Researcher: The target is a helix-turn-helix family protein from Alphaproteobacteria.

Target sequence: MSENKPEYVKQIVPTHSSHNITVLEGIPAFIKVMENVFEVMNKNSGIVRLSGHDRRIYFQYFGDEYMIKFYNLLSELNNVVFRCLVVGEKNEYLVEERKAFVENRFIPNKYFSGISTYIYHNKIAYLMWQSLKVVLIENTDLALAHKNQFDLIWNEVAK

Starting minibinder: SALEWFLEQVRELAAKYGAEVTGVESRDGYIEVTVHYDPKLVSLDTLLSAFRDAEVMQVKIPKSIKSKGNAVPYFDDTTNEFLVRVAKGALAD

In silico complex, binder last:
């Protein structure tokens, strides 16, 4: 005698974007997130929020050439600004970070957990540098909650 | 001044859509202008397109790969504010 549960199993994967969760692995997964940020925000106005941002780890994995190209691509987005909670002190990179489309604020190294987080439109991406994994979540309510938490740190803590 | 010219242009553009400048803040590297609009009078997409395409948003700096993004109209969906940023370097002179 079974409890007859097939209908619940058929409903565990949402058919709409608000509950889609994807796990990706390897360095190419990180590149896919950065490309997805550009693709999504090329179609949507707003603020891209990036926490746990350590530009040295990006340069370590991707090199100067890629990171310069990516910065130039971001500067071409219309109706989009970037807020970055950067790990460390202001002296990591010079001057170029003061364009109107990007603003950096700094958080002490002791709060960095090895995870960078992108919050953009209705999506959240966790970039886990130690395990080389990405979790991408598409959920409007969860993205809003993360935006509000980011903004609390941005407004009240970061400098 | 270039700043007063820029603000006047933003005010004039906003007024065409029944909108109003309600705040101006100076930050490290940029000026940020808050525009209040009534969604019953103009859609967000219309307002974004109007500002994106406006001559005042095409800040006249000679071609440079380092000067992209000099003026940016955008919407903050956490505060429900329409915002316009302009780099202070674009307002020099």
């Amino acid at each position: 005698m079974s409890e007859n549960k097939p209908e619940y199993v058929k409903q565990i994967v949402p058919t709409h974007s608000s509950h889609n969760i994807t796990v990706l692995e390897g360095i190419p997964a990180f590149i896919k997130v950065m490309e997805n940020v550009f693709e999504v925000m090329n179609k949507n106005s707003g603020i891209v929020r990036l926490s746990g941002h350590d530009r040295r780890i990006y340069f370590q994995y991707f090199g100067d050439e890629y990171m310069i190209k990516f910065y130039n691509l971001l500067s071409e987005l219309n109706n989009v600004v970037f807020r970055c909670l950067v790990v460390g002190e202001k002296n990591e990179y010079l001057v170029e970070e003061r364009k109107a489309f990007v603003e950096n604020r700094f958080i002490p190294n002791k709060y960095f957990s090895g995870i960078s987080t992108y919050i953009y439109h209705n999506k959240i991406a966790y970039l886990m540098w130690q395990s080389l994994k990405v979790v991408l979540i598409e959920n409007t309510d969860l993205a809003l909650a993360h935006k509000n938490q980011f903004d609390l740190i941005w407004n009240e803590v970061a400098k | 001044s270039a700043l007063e010219w820029f603000l006047e242009q933003v005010r004039e553009l906003a007024a065409k859509y029944g909108a109003e400048v309600t705040g101006v803040e100076s930050r490290d590297g940029y000026i940020e202008v808050t525009v209040h609009y009534d969604p019953k009078l103009v859609s967000l997409d219309t307002l974004l397109s109007a500002f994106r395409d406006a001559e005042v948003m095409q800040v006249k700096i000679p071609k440079s790969i380092k000067s992209k993004g000099n003026a940016v109209p955008y919407f903050d969906d956490t505060t429900n504010e329409f915002l316009v940023r302009v780099a202070k370097g674009a307002l020099a002179d």

Modeller: Every structure and outcome here is a computed prediction, untested by experiment.

Researcher: The first step is D to N at position 28, in a binder loop. The aspartate forms a salt bridge with target R98. What happens?

Modeller: Predicted affinity falls sharply, and the complex has no reliable pose. Asparagine is similar in size but neutral, so losing the attraction to arginine is a plausible cause. The starting design remains the parent sequence, the best so far.

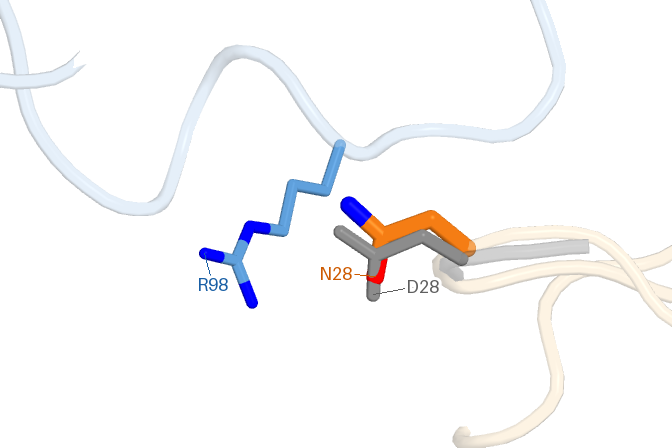
D to N at position 28 is overlaid on the parent's pose near target R98, with the old side chain gray, the new one orange and the target blue. Each close-up shows one of several predicted models, with close polar atoms joined by dashes; the text follows the consensus of the predictions, so the two can differ.

Researcher: What about S to D at position 67 with K to T at position 68? In this binder loop, S67 grazes target K99, and K68 grazes target S75 and F101.

Modeller: The pair scores far below the parent sequence and is dropped. Its placement is uncertain, and such faint original contacts explain little. The loop becomes more negative, but neither mutation can be singled out.

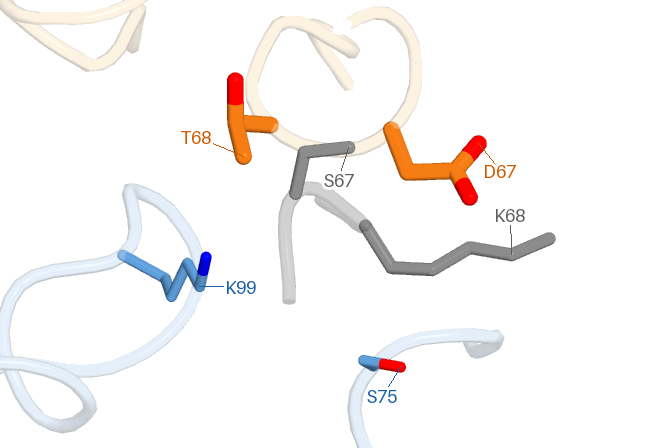
S to D at position 67 and K to T at position 68 are overlaid on the parent's pose near target S75 and K99.

Researcher: Next are L to D at position 48 and F to Y at position 75. L48, in the binder's second helix, rests against target S45 and N79. F75, in its third strand, makes a backbone hydrogen bond to target S45.

Modeller: Computed binding goes down steeply, with no dependable arrangement, so neither is kept. Burying a charge where leucine sat could be costly, though the tyrosine's added hydroxyl may also contribute.

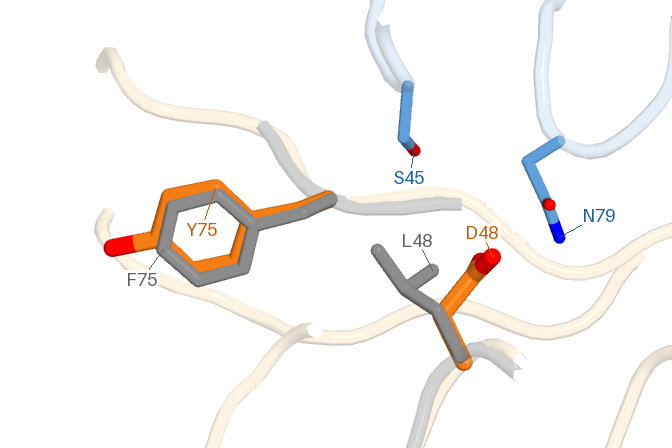
L to D at position 48 and F to Y at position 75 are overlaid on the parent's pose near target S45 and N79.

Researcher: And Y to R at position 74? This third-strand tyrosine lies against target I47, N79 and V81.

Modeller: That is predicted to impair binding severely, leaving no convincing complex, and the tyrosine stays. Isoleucine and valine offer a nonpolar surface that probably suits an aromatic ring better than a flexible, charged side chain.

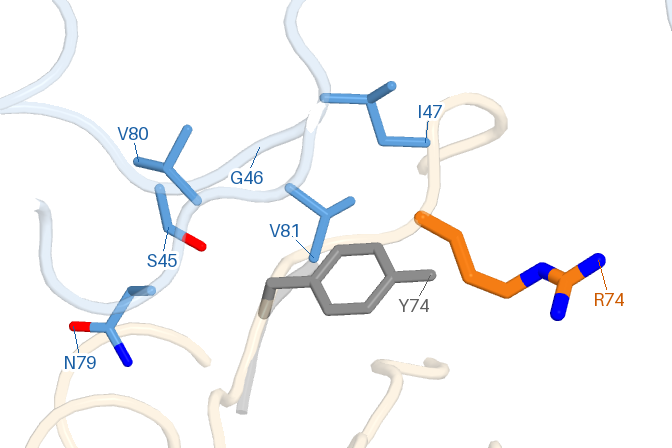
Y to R at position 74 is overlaid on the parent's pose near target I47, N79 and V81.

Researcher: How does L to P at position 48 fare, replacing the leucine against target S45 and N79?

Modeller: It scores far below the parent sequence and is discarded. No trustworthy pose emerges. Proline has less reach and lacks the backbone NH used in helical hydrogen bonds, so both packing and helix shape may suffer.

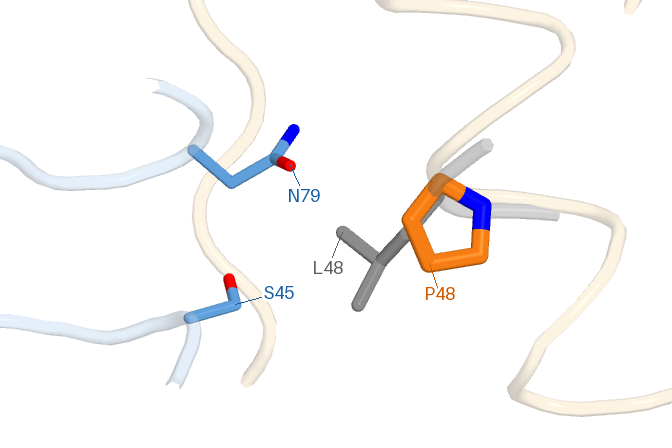
L to P at position 48 is overlaid on the parent's pose near target S45 and N79.

Researcher: Now D to W at position 28, again the partner of target R98?

Modeller: Predicted affinity drops a long way, with the pose unresolved, so aspartate is retained. Tryptophan can stack against arginine, but nothing suggests it does here. Both a small and a bulky neutral replacement lose out, which points to the negative charge being useful.

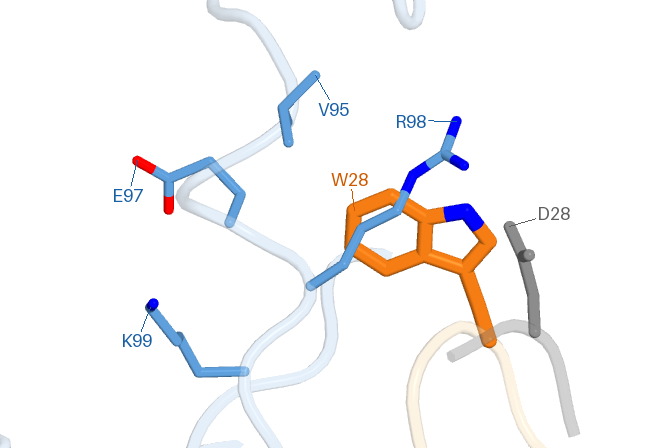
D to W at position 28 is overlaid on the parent's pose near target V95, E97, R98 and K99.

Researcher: Take D to V at position 77. This binder loop residue makes a salt bridge with target K147.

Modeller: Computed binding goes down heavily, the docking is uncertain, and the mutation is set aside. Valine cannot pair with lysine, and its branched side chain may also fit the loop's turn less well.

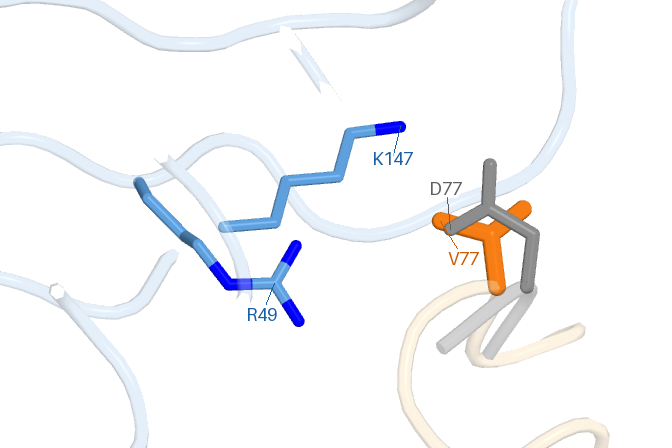
D to V at position 77 is overlaid on the parent's pose near target R49 and K147.

Researcher: What of R to H at position 52 with V to E at position 86? R52, in the binder's second helix, leans on target N78. V86, in its fourth strand, only brushes target A100.

Modeller: Together they are predicted to impair binding greatly, with no settled pose, and both are dropped. Histidine may not reach as far as arginine, or glutamate may destabilize the strand. This step cannot separate the two.

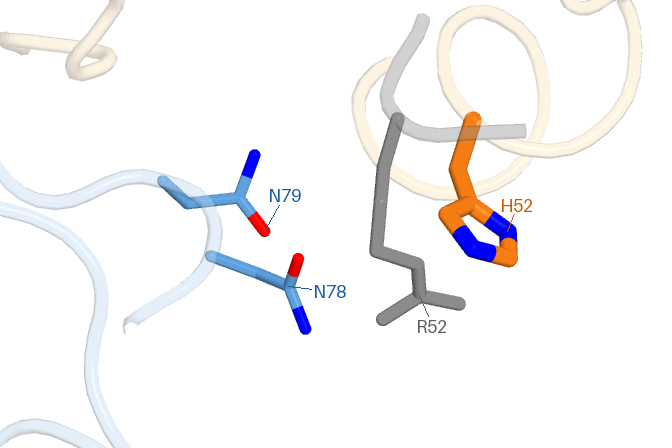
R to H at position 52 is overlaid on the parent's pose near target N78 and N79.

Researcher: Next is Y to F at position 30, in the binder's second strand. The tyrosine lies against target E103 and hydrogen-bonds to it.

Modeller: Predicted affinity rises, and this becomes the parent sequence. F30 keeps the packing against E103 without the hydrogen bond. Binder R27 gains a salt bridge with E103, though it also approaches the like-charged target R83. Removing the hydroxyl may free the glutamate for a charged partner while the ring preserves the fit.

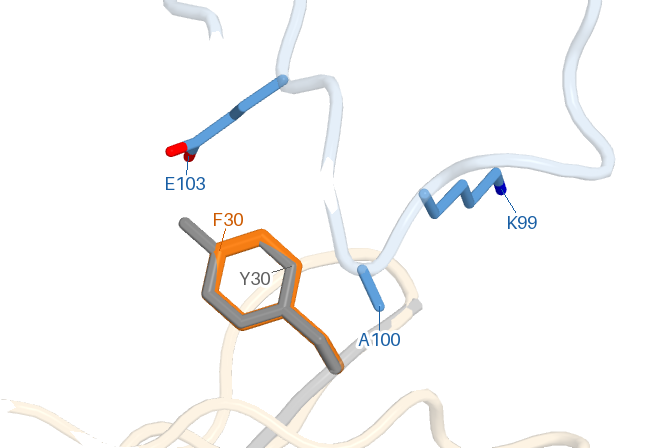
Y to F at position 30 is shown with target K99, A100 and E103.

Researcher: On that parent, what about L to P at position 48 with K to E at position 66? L48 still rests on target S45 and N79, while K66, in a binder loop, has no persistent target contact.

Modeller: The variant scores far below the parent sequence and is not kept. P48 loses target S45 and only skims N79, while E66 grazes target K99. Binder R52 now lies against N79, and binder R27 leaves target R83. Proline was also costly alone, so lost leucine packing is the likelier cause.

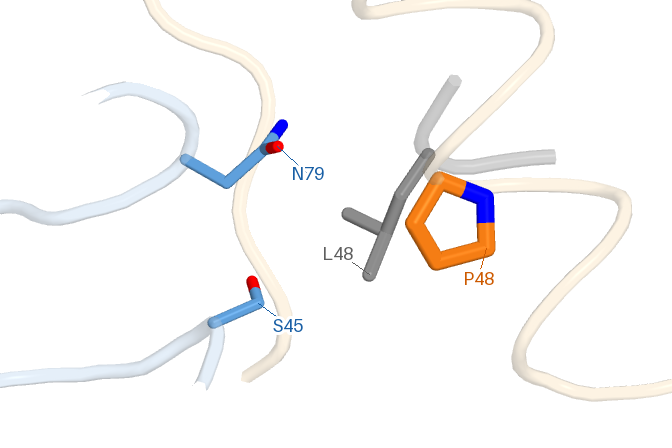
L to P at position 48 is shown with target S45 and N79.

Researcher: And G to Y at position 29? This binder loop glycine makes no lasting contact with the target.

Modeller: Computed binding goes down sharply, with no reliable pose, and the parent sequence is unchanged. The contacts offer no explanation. Glycine permits backbone angles that tyrosine disfavors, but loop strain is only a guess.

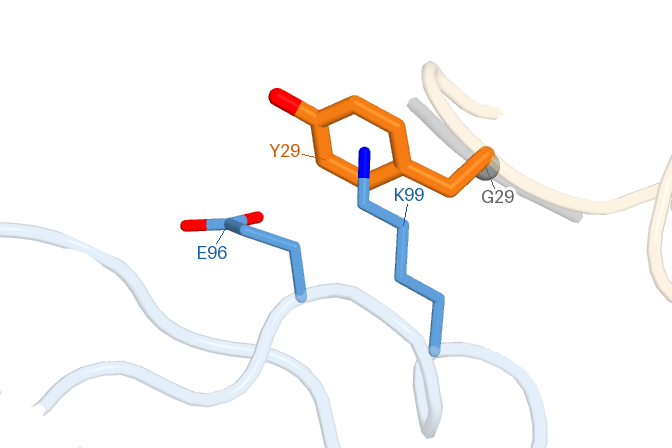
G to Y at position 29 is overlaid on the parent's pose near target E96 and K99.

Researcher: Consider F to M at position 30 with D to Y at position 76. F30 lies against target E103, and D76, in the binder's third strand, against target I47.

Modeller: Predicted affinity falls steeply and the placement is doubtful, so neither carries forward. Methionine lacks the flat ring, while tyrosine adds bulk and removes a charge that paired with target R83 in the starting design. Either could be responsible.

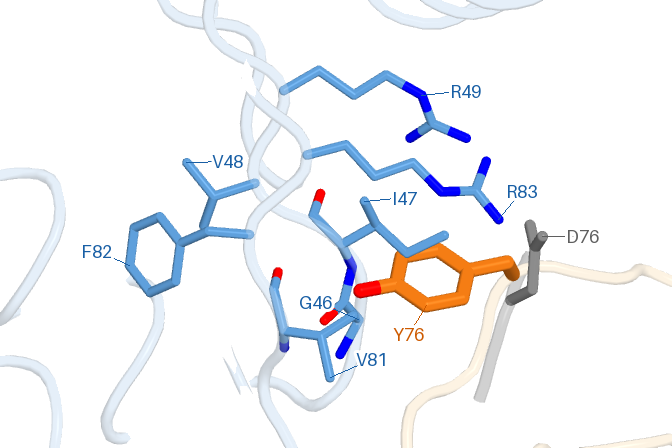
D to Y at position 76 is overlaid on the parent's pose near target I47, R49, V81 and R83.

Researcher: What about A to L at position 71 with Y to E at position 74? Both sit in the binder's third strand, A71 just reaching target A100 and Y74 covering target I47, N79 and V81.

Modeller: They are predicted to impair binding badly and are discarded, with no credible complex found. Position 74 has now fared poorly with either charge, consistent with a need for nonpolar packing, although crowding by L71 could contribute here.

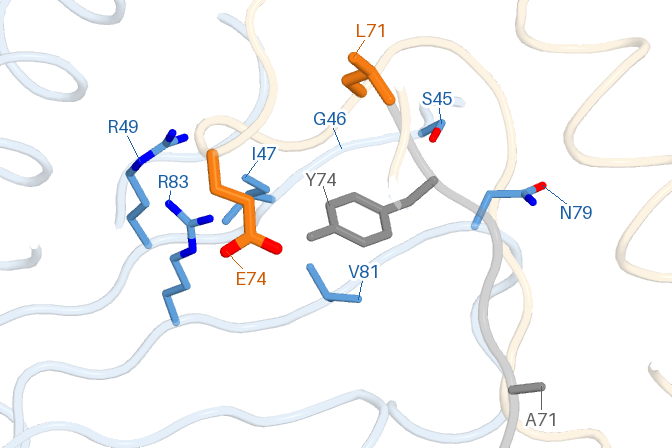
A to L at position 71 and Y to E at position 74 are overlaid on the parent's pose near target I47, N79 and V81.

Researcher: Now G to Y at position 29 with K to S at position 40. Both are binder loop residues without regular target contacts.

Modeller: The pair scores above the parent sequence and replaces it, with F30 retained. Y29 settles against target Y93 and R98, while S40 makes no steady contact. Binder R27 moves away from target R83, and binder T78 loses its contact with target K147.

A ring against tyrosine and arginine plausibly adds useful packing. Yet Y29 alone was heavily penalized on the same parent, so the gain belongs to the combination. The contacts don't explain why S40 makes that difference.

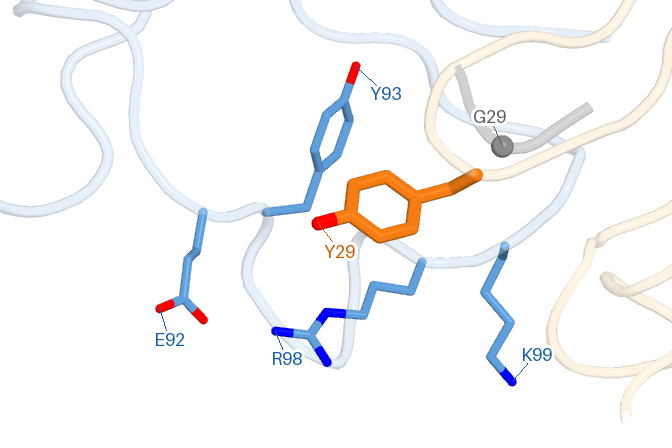
G to Y at position 29 is shown with target E92, Y93, R98 and K99.

Researcher: From there, how do L to M at position 48 and F to M at position 75 fare? L48 sits against target S45 and N79, and the backbone of F75 bonds to S45.

Modeller: Computed binding goes down a long way, with no secure pose, and both are dropped. Methionine keeps each site nonpolar, so shape or rigidity may matter too, though it is unclear at which position.

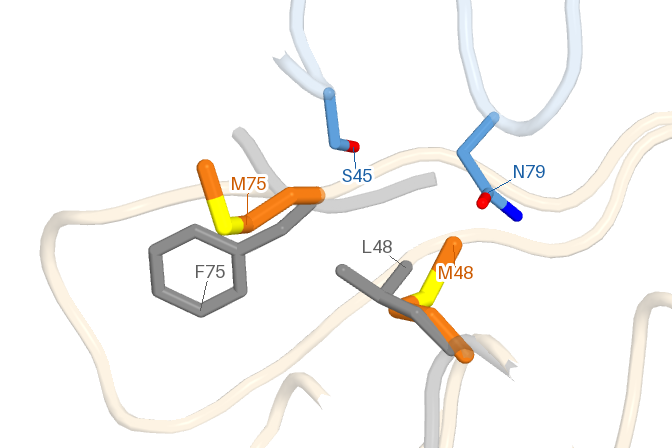
L to M at position 48 and F to M at position 75 are overlaid on the parent's pose near target S45 and N79.

Researcher: And F to L at position 75 alone, at that same backbone bond to target S45?

Modeller: It is predicted to impair binding severely, the pose is uncertain, and phenylalanine stays. Leucine could make the same backbone bond, so that contact doesn't account for the loss. The ring may help hold the binder's strand in position.

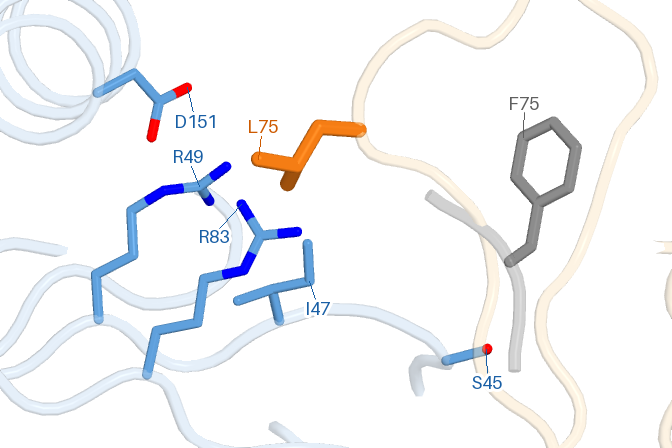
F to L at position 75 is overlaid on the parent's pose near target S45, I47, R49, R83 and D151.

Researcher: What about N to D at position 70? This binder loop residue lightly touches target K99 and A100.

Modeller: Predicted affinity falls sharply, with no dependable docking, so the mutation is not adopted. A nearby lysine evidently doesn't guarantee a reward for negative charge. Losing the amide's hydrogen-bond donor may matter, but these slight contacts leave the cause open.

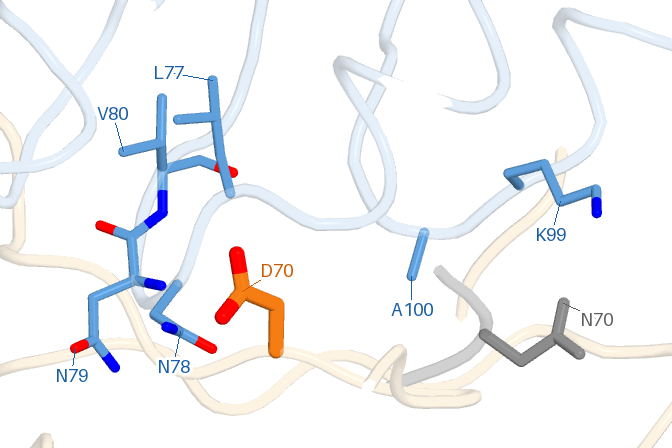
N to D at position 70 is overlaid on the parent's pose near target N78, N79, K99 and A100.

Researcher: Which design is best overall?

Modeller: The one combining Y to F at position 30, G to Y at position 29 and K to S at position 40. It scores far above the start, and its interface is predicted with confidence.

Final minibinder: SALEWFLEQVRELAAKYGAEVTGVESRDYFIEVTVHYDPSLVSLDTLLSAFRDAEVMQVKIPKSIKSKGNAVPYFDDTTNEFLVRVAKGALAD

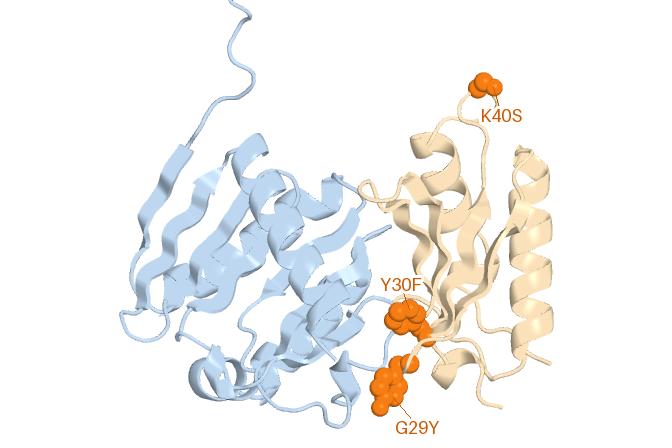
The final complex shows the target in pale blue, the binder in pale orange and the side chains that differ from the start as orange spheres.

Researcher: So what does this target want from a binder?

Modeller: The predictions favor a binder strand with V72 and aromatic Y74 covering the target patch around I47, N79, V81 and F101. Backbone hydrogen bonds hold it, from binder P73 to target N79 and binder F75 to target S45, with phenylalanine preferred at 75. Alongside, the binder's helix supplies leucine at 48 against target S45 and N79, and arginine at 52 against target N78.

At target E103, they favor phenylalanine at binder position 30 and salt bridges from binder R27 and R85. Tyrosine at binder position 29 covers target Y93 and R98, but is favored only together with S40. Binder D76 pairs with target R83, and binder D28 now pairs with target K90 instead of R98.

They argue against charge at binder position 74, proline at 48, leucine at 75, neutral replacements at 28, valine at 77 and aspartate at 70. Most of those variants lack a reliable pose, so the reasons remain inferences.